# Designing a minibinder against GrpE

The target was the nucleotide exchange factor GrpE from Saccharopolyspora.

Target sequence: MDAPRSAAGELDQLRAERDEYLRALQRLKAEFSNYRKRMIRQQTQVVAEATEDLVRRLLPVLDALELGAQHVPDQLRPVLRQLQDTLAEEGLQRFEPIGADFDPTEQQAVADEPVVPLRPGSSRETVSSVLRPGYRLRGRLLRPALVRIRSRPRT

Starting binder sequence: SQGRIIRLLASALDQLLRLLKRARRRRRRSSDGGDDDEEEEEEEEEEYIEEIIEQLERVLSYQERRRS

Predicted complex (target, then binder):
Amino acid sequence: MDAPRSAAGELDQLRAERDEYLRALQRLKAEFSNYRKRMIRQQTQVVAEATEDLVRRLLPVLDALELGAQHVPDQLRPVLRQLQDTLAEEGLQRFEPIGADFDPTEQQAVADEPVVPLRPGSSRETVSSVLRPGYRLRGRLLRPALVRIRSRPRT
Amino acid sequence: SQGRIIRLLASALDQLLRLLKRARRRRRRSSDGGDDDEEEEEEEEEEYIEEIIEQLERVLSYQERRRS
């Protein structure tokens, strides 16, 4: 019997094929959208890493300007201030944690005279002086502050 | 826009470098007639400026190599 392919049966088969193609297109569109979002995020991160690398390389220039501005203030202080202002606009933050608790995630203690606590919890280490400032760029640590610490007994 | 930020920062650094070089040039001219004590202090001050220029030139040279 040639009638198993009635007009109604052909319409049902065509609708099923259409629906399968539509589902395949929907999956492809979702995959492309996810890929596009990932590529945009990666491009943004590459530029952020290049900016961070440039700023990290400028930290010695800032150090030399700070030292020079103490000795040649009339000519170097305006240059220092201009560079500091430009970098602050990009999110650079200078920190000197004098008097704060020692935080080894953002601070590096000098090794001239090692500070060893008598026992865990019996003392606290605080920053007694800052030998070199630390810097963060948009919340990411670029360089820890170089500090001298002292141990104080807990009261 | 992020590539624009790097270019703007590099341009600001070039301007700072030119400012430092003008300051170095002015100090060299004004030191010709000084006495020995004044000349030694001016030489020390020039050394600070020269060190900053050299460090800034290293950063700008590195940045140019990364672009190529």

All structures and binding outcomes described here were predicted computationally, and none was measured.

## I52W + Q55H + V59K

Against the starting design, which served as the baseline, I52W + Q55H + V59K was computed to be strongly unfavorable. On the binder's second helix, Ile52 had rested on target Ala64, Leu65 and Leu76, Gln55 on target Pro60 with a hydrogen bond to the Val61 backbone, and Val59 on target Arg57 and Leu58. The variant could not be placed reliably. Tryptophan may have been too bulky, or lysine repelled by Arg57.

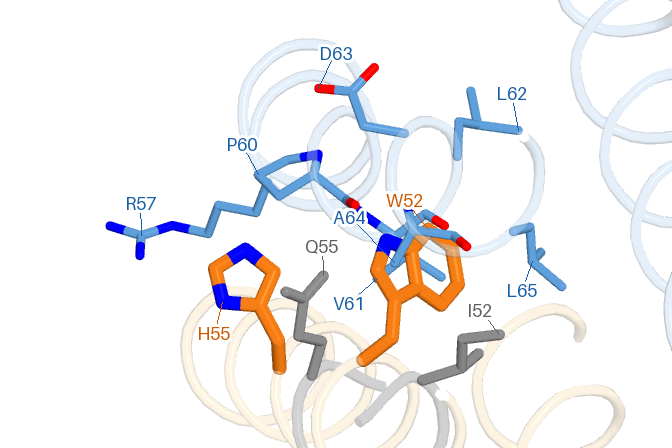
I52W and Q55H overlaid on the earlier pose near target Pro60, Val61, Ala64 and Leu65, with old side chains gray, new ones orange and target residues blue. Dashes in these pictures mark polar contacts in a single prediction; the text goes by what most predictions agree on, which may be fewer bonds.

## Y48R + I49F

The pair Y48R + I49F was also computed to be very unfavorable, and left the binding mode uncertain. Binder Tyr48 had covered target Leu67, Gly68, His71 and Val72 and hydrogen-bonded to His71, while binder Ile49 touched target Leu76. Arginine probably replaced the ring poorly on this mostly nonpolar patch, though phenylalanine may have contributed.

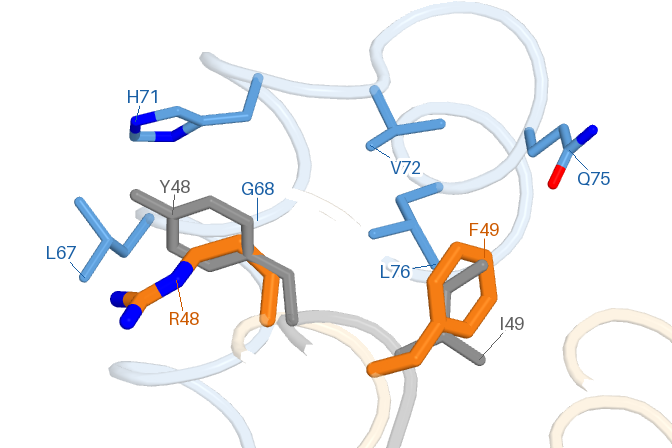
Y48R and I49F beside target Leu67, Gly68, His71, Val72 and Leu76.

## R27T + Q55V

For R27T + Q55V, the computed effect was highly unfavorable, with no dependable pose. Arg27, on the binder's first helix, had reached target Gln75, and binder Gln55 had bonded to the target backbone. Both replacements were shorter, and valine's side chain cannot hydrogen-bond. The baseline stayed unchanged.

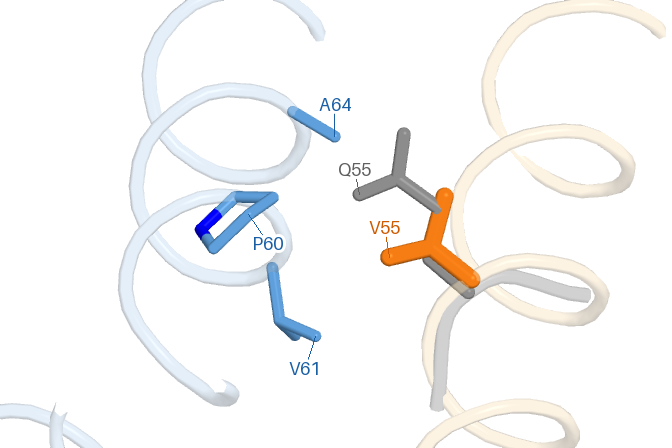
Q55V near target Pro60, Val61 and Ala64.

## A23I + I52P

A23I + I52P was computed to be favorable and became the baseline. Binder Ala23 had only grazed target Gln75, whereas the larger isoleucine packed against it. Binder Pro52 kept target Ala64 and Leu65 but let go of Leu76.

The pose shifted: binder Glu51 met target Ala64, and binder Gln55 and Leu56 settled on target Val61, although Gln55 lost its backbone hydrogen bond. Proline usually disrupts helices, but here a local adjustment may have improved the fit. Neither substitution was tested alone.

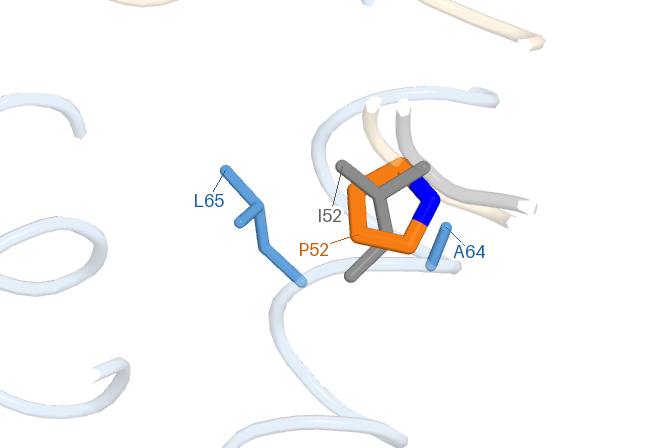
I52P beside target Ala64 and Leu65, with the old binder overlaid on the new pose.

## Q2N + L8Y + Y48G

The variant Q2N + L8Y + Y48G was computed to be unfavorable. In the binder's opening loop, Asn2 kept target Ala48 but lost the glutamine's hydrogen bonds to target Tyr35 and Thr51. Binder Tyr8, like the leucine, touched target Arg27, Leu28 and Glu31. Gly48 gave up the tyrosine's packing and its bond to target His71. Binder Glu44 and Glu45 gained contact with His71, apparently too little to compensate.

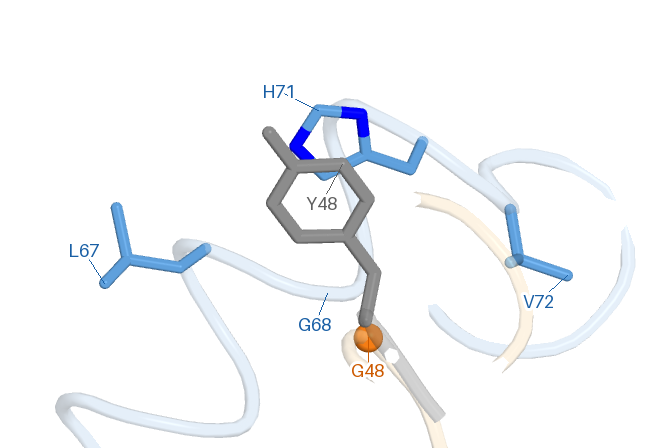
Y48G beside target Leu67, Gly68, His71 and Val72.

## R22E + R26M

Calculations found R22E + R26M strongly unfavorable, and its placement was unresolved. In the baseline model, binder Arg22 had formed a salt bridge with target Glu17 and a hydrogen bond with Gln13, while binder Arg26 lay on target Leu11. Reversing a charge beside Glu17 could have turned attraction into repulsion.

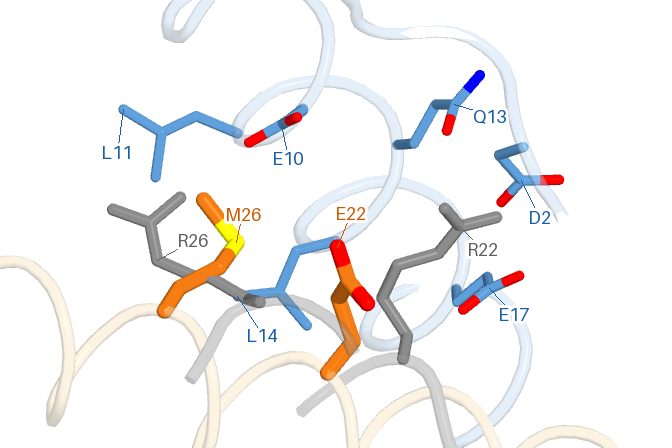
R22E and R26M overlaid on the earlier pose near target Leu11, Gln13 and Glu17.

## Q2G + Y62R

Q2G + Y62R was computed to be very unfavorable and yielded no trustworthy complex. Glycine removed the side chain that had bonded to target Tyr35 and Thr51. Binder Tyr62 had hydrogen-bonded to target Asp53 and Arg57, so arginine there risked setting one positive charge against another.

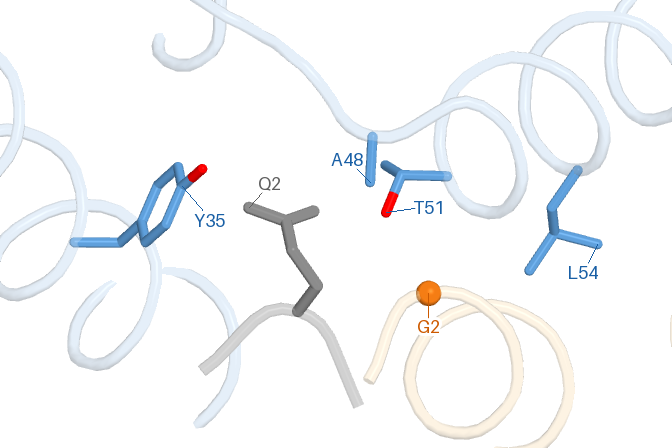
Q2G overlaid on the earlier pose near target Tyr35, Ala48 and Thr51.

## R26Y + I49E + E51R

With R26Y + I49E + E51R, the computed change was sharply unfavorable and the pose uncertain. Binder Arg26 had touched target Leu11, and binder Glu51 target Ala64. Binder Ile49 had only skimmed target Val72, Gln75 and Leu76. A carboxylate may have suited that largely nonpolar spot poorly, but these modest contacts did not explain so large a loss.

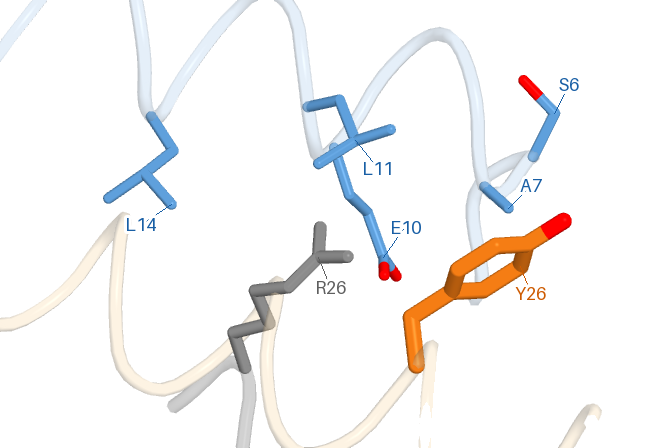
R26Y overlaid on the earlier pose near target Glu10, Leu11 and Leu14.

## R4T + I6L + L56F

R4T + I6L + L56F was computed to be highly unfavorable, without a reliable placement. Threonine could not preserve the salt bridge from binder Arg4 to target Glu31. Binder Ile6 and Leu56 had sat against target Ala50 and Val61 respectively. Their replacements remained hydrophobic, so any harm from those two more likely came from shape.

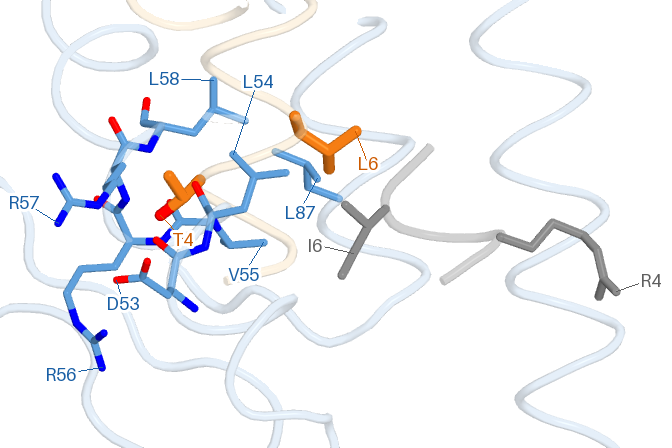
I6L and R4T overlaid on the earlier pose near target Asp53, Leu54, Leu58 and Leu87.

## I23H + R27Y + R29G

The computed outcome of I23H + R27Y + R29G was strongly unfavorable. Binder His23 and Tyr27 both still touched target Gln75, but the hydrogen bond from Arg27 was gone. Gly29 lost the arginine's salt bridge with target Glu10 and may also have loosened the binder's helix.

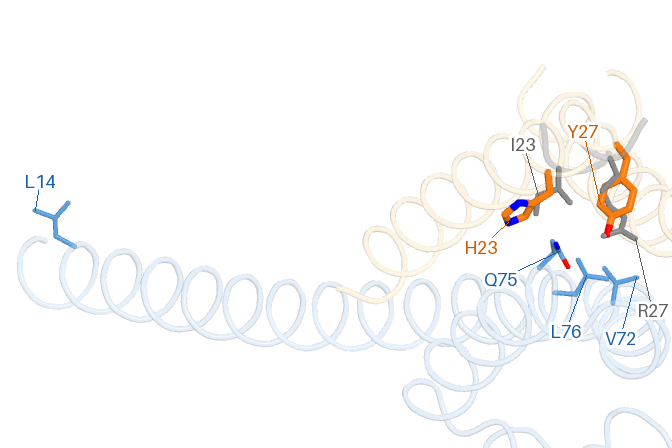
I23H and R27Y near target Val72, Gln75 and Leu76.

## S11I + V59Y

S11I + V59Y was likewise computed to be very unfavorable, with no well-defined pose. Binder Ser11 had made no persistent target contact, while binder Val59 had rested on target Arg57. Crowding by the tyrosine ring was a plausible cause, although the isoleucine could not be excluded.

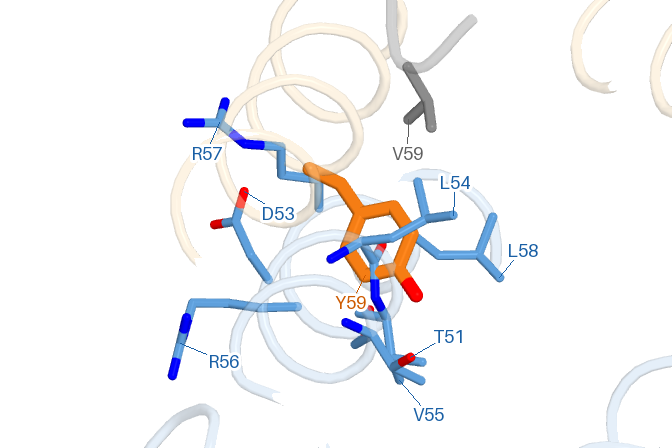
V59Y overlaid on the earlier pose near target Leu54, Arg57 and Leu58.

## R25L + R27K + Q63G

Modelling rated R25L + R27K + Q63G strongly unfavorable. Binder position 25 had no lasting target contact with either side chain. Lys27 kept the positive charge but only brushed target Val72 and Gln75, losing the hydrogen bond, which suggested that arginine's reach and geometry mattered. Gly63 lost the glutamine's packing on target Leu54.

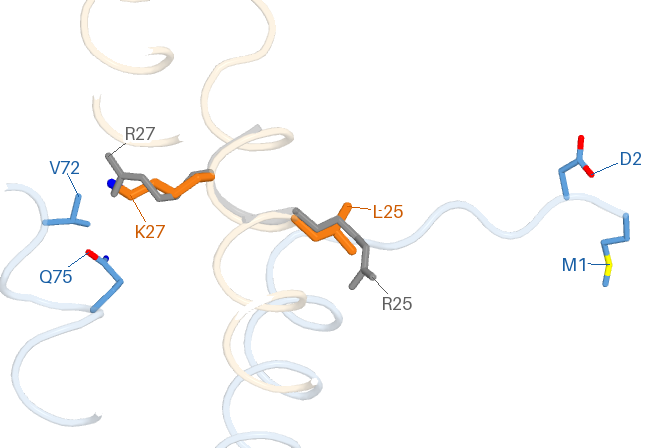
R27K and R25L with target Met1, Asp2, Val72 and Gln75.

## Q2G + Q15N + Y62R

Q2G + Q15N + Y62R was computed to be highly unfavorable and could not be positioned with confidence. It repeated an earlier pair and also shortened binder Gln15, which had lain against target Glu20, Tyr21 and Ala24. Since the pair had already fared badly, little could be learned about the asparagine.

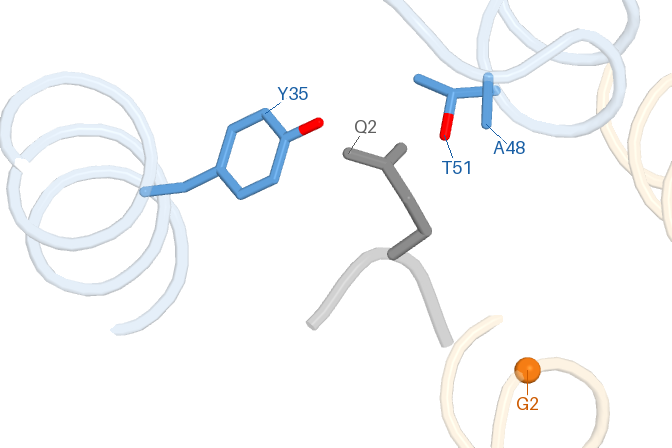
Q2G overlaid on the earlier pose beside target Tyr35, Ala48 and Thr51.

## Q15N + E51A + Y62R

For Q15N + E51A + Y62R, the prediction was again very unfavorable. Binder Asn15 lost steady target contact, and Ala51 scarcely reached target Ala64. Binder Arg62 still lay on target Arg57 but lacked the tyrosine's hydrogen bonds, and binder Arg66 now also came close to Arg57. This cluster of positive charges offered an explanation consistent with every Y62R variant.

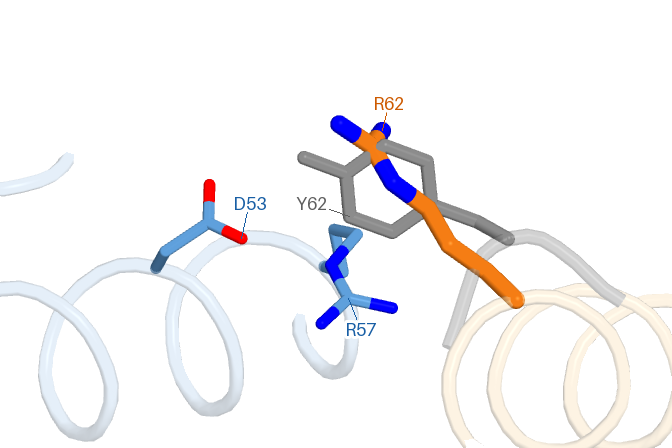
Y62R beside target Asp53 and Arg57.

## L16V + P52L

L16V + P52L was computed to be strongly unfavorable. Binder Leu16 had packed on target Tyr21, whereas the shorter valine only grazed target Val79 and Gln82. Leu52 regained target Leu76, but the pose shifted. Binder Leu9 picked up target Glu90, while binder Glu51, Gln55 and Leu56 lost the contacts they had gained earlier. Better packing at one position may thus have come at its neighbors' expense.

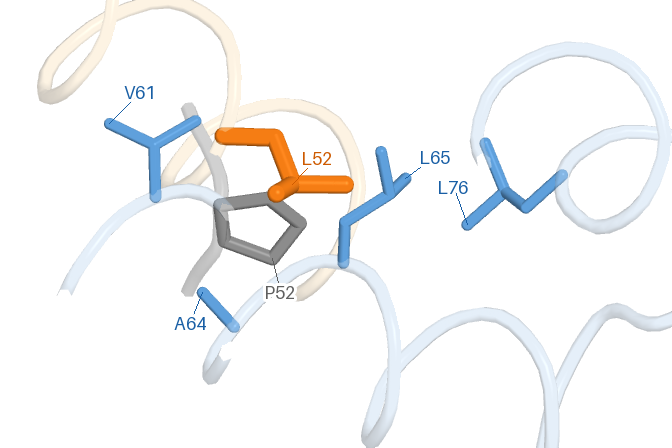
P52L among target Val61, Ala64, Leu65 and Leu76.

## I6V + L8R + V59I

The combination I6V + L8R + V59I was computed to be favorable and was carried forward as the baseline. Binder Val6 touched target Thr51 as well as Ala50, and Ile59 reached target Leu58 as well as Arg57. Arg8 had no stable contact, giving up the leucine's packing on target Arg27, Leu28 and Glu31.

Elsewhere, binder Leu9 gained target Glu90 and binder Tyr48 gained target Val72. Binder Glu51 and Pro52 left target Ala64, and binder Tyr62 lost its bond to target Asp53. Small adjustments in hydrophobic size may have improved the fit, though the three effects were not separated.

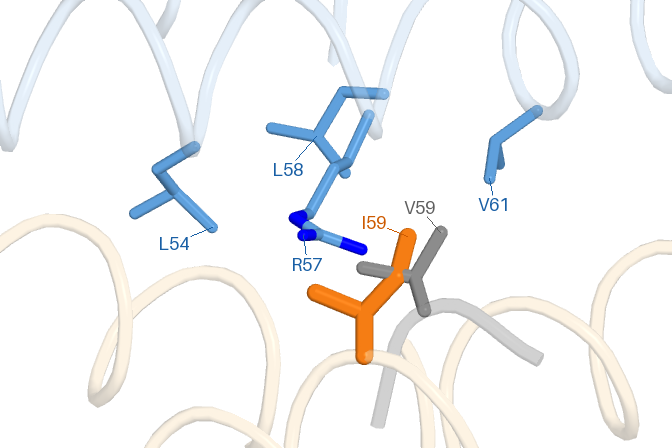
V59I beside target Leu54, Arg57, Leu58 and Val61.

## Q2G + A12L + Q55L

Q2G + A12L + Q55L was computed to be roughly neutral and was not kept. Binder Gly2 lost a hydrogen bond to target Gln43 and most of its contact with Val47, and binder Leu9 left target Glu90. Leu12 packed on target Gln82, Leu83 and Thr86, where alanine had hardly reached Thr86. Leu55 preserved the contacts with target Pro60 and Val61. Gains and losses may have cancelled, and the tolerance of Q2G here cast further suspicion on its earlier partner, Y62R.

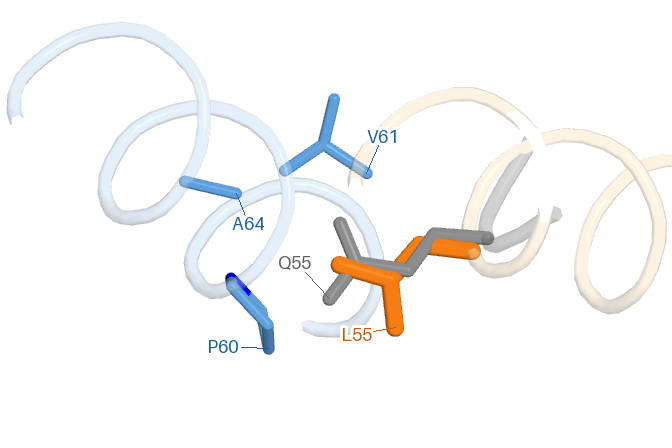
Q55L beside target Pro60, Val61 and Ala64.

## I49F + R66Y

I49F + R66Y was computed to be strongly unfavorable. Binder Phe49 added target Val72 to its contact with Leu76, and binder Pro52 regained target Ala64. However, binder Tyr48 lost Val72, and binder Leu9 and Leu16 lost target Glu90 and Gln82 respectively. Tyr66 touched target Ala50 but gave up the arginine's salt bridge with target Asp53. The lost charge pair, displacement by the phenylalanine, or both could have been responsible.

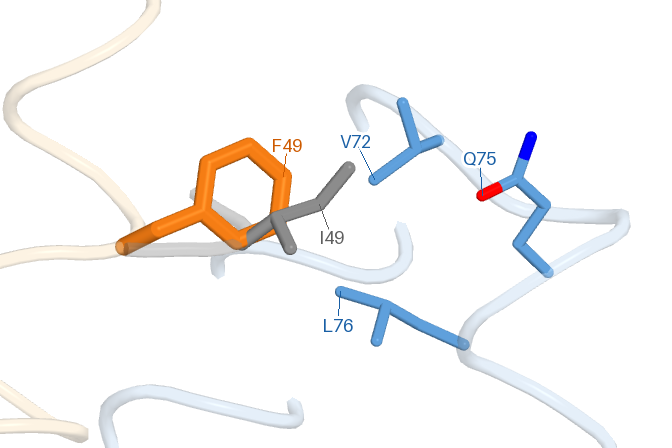
I49F beside target Val72, Gln75 and Leu76.

## The overall best design

The best design carried I6V + L8R + A23I + I52P + V59I. Relative to the start, it was computed to be strongly favorable, with a confidently predicted interface.

Final binder sequence: SQGRIVRRLASALDQLLRLLKRIRRRRRRSSDGGDDDEEEEEEEEEEYIEEPIEQLERILSYQERRRS

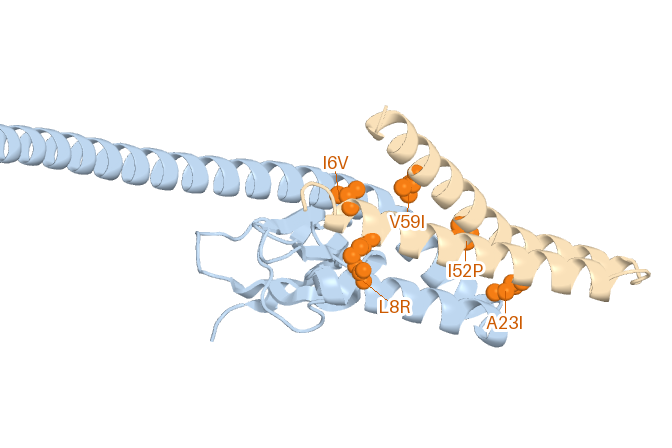
The final complex, with the target pale blue, the binder pale orange and side chains that differ from the start as orange spheres.

## What the predictions favor for this target

The predictions favored aliphatic side chains along both binder helices. On the first, Val6 met target Ala50 and Thr51, Leu9 and Leu13 met target Leu54 and Leu58, and Leu16, Leu19 and Leu20 gathered around target Val79. Binder Ile23 rested on target Gln75. On the second helix, Ile49, Pro52, Leu56 and Ile59 covered target Leu76, Leu65, Val61 and Leu58 respectively.

Around this core, the favored binder residues were tyrosine at 48 for packing and a hydrogen bond to target His71, arginine at 27 to bond with target Gln75, tyrosine at 62 against target Arg57, and arginine at 66 to pair with target Asp53. Positions 2 and 55 appeared more flexible, accepting glycine and leucine in one variant.

The predictions argued against positive charge at binder positions 59 and 62, aromatic rings at 49, 52, 56 and 59, and removal of the side chains at 27, 48 and 66 that made polar contacts. Because every variant combined substitutions, these position-by-position preferences remain inferences.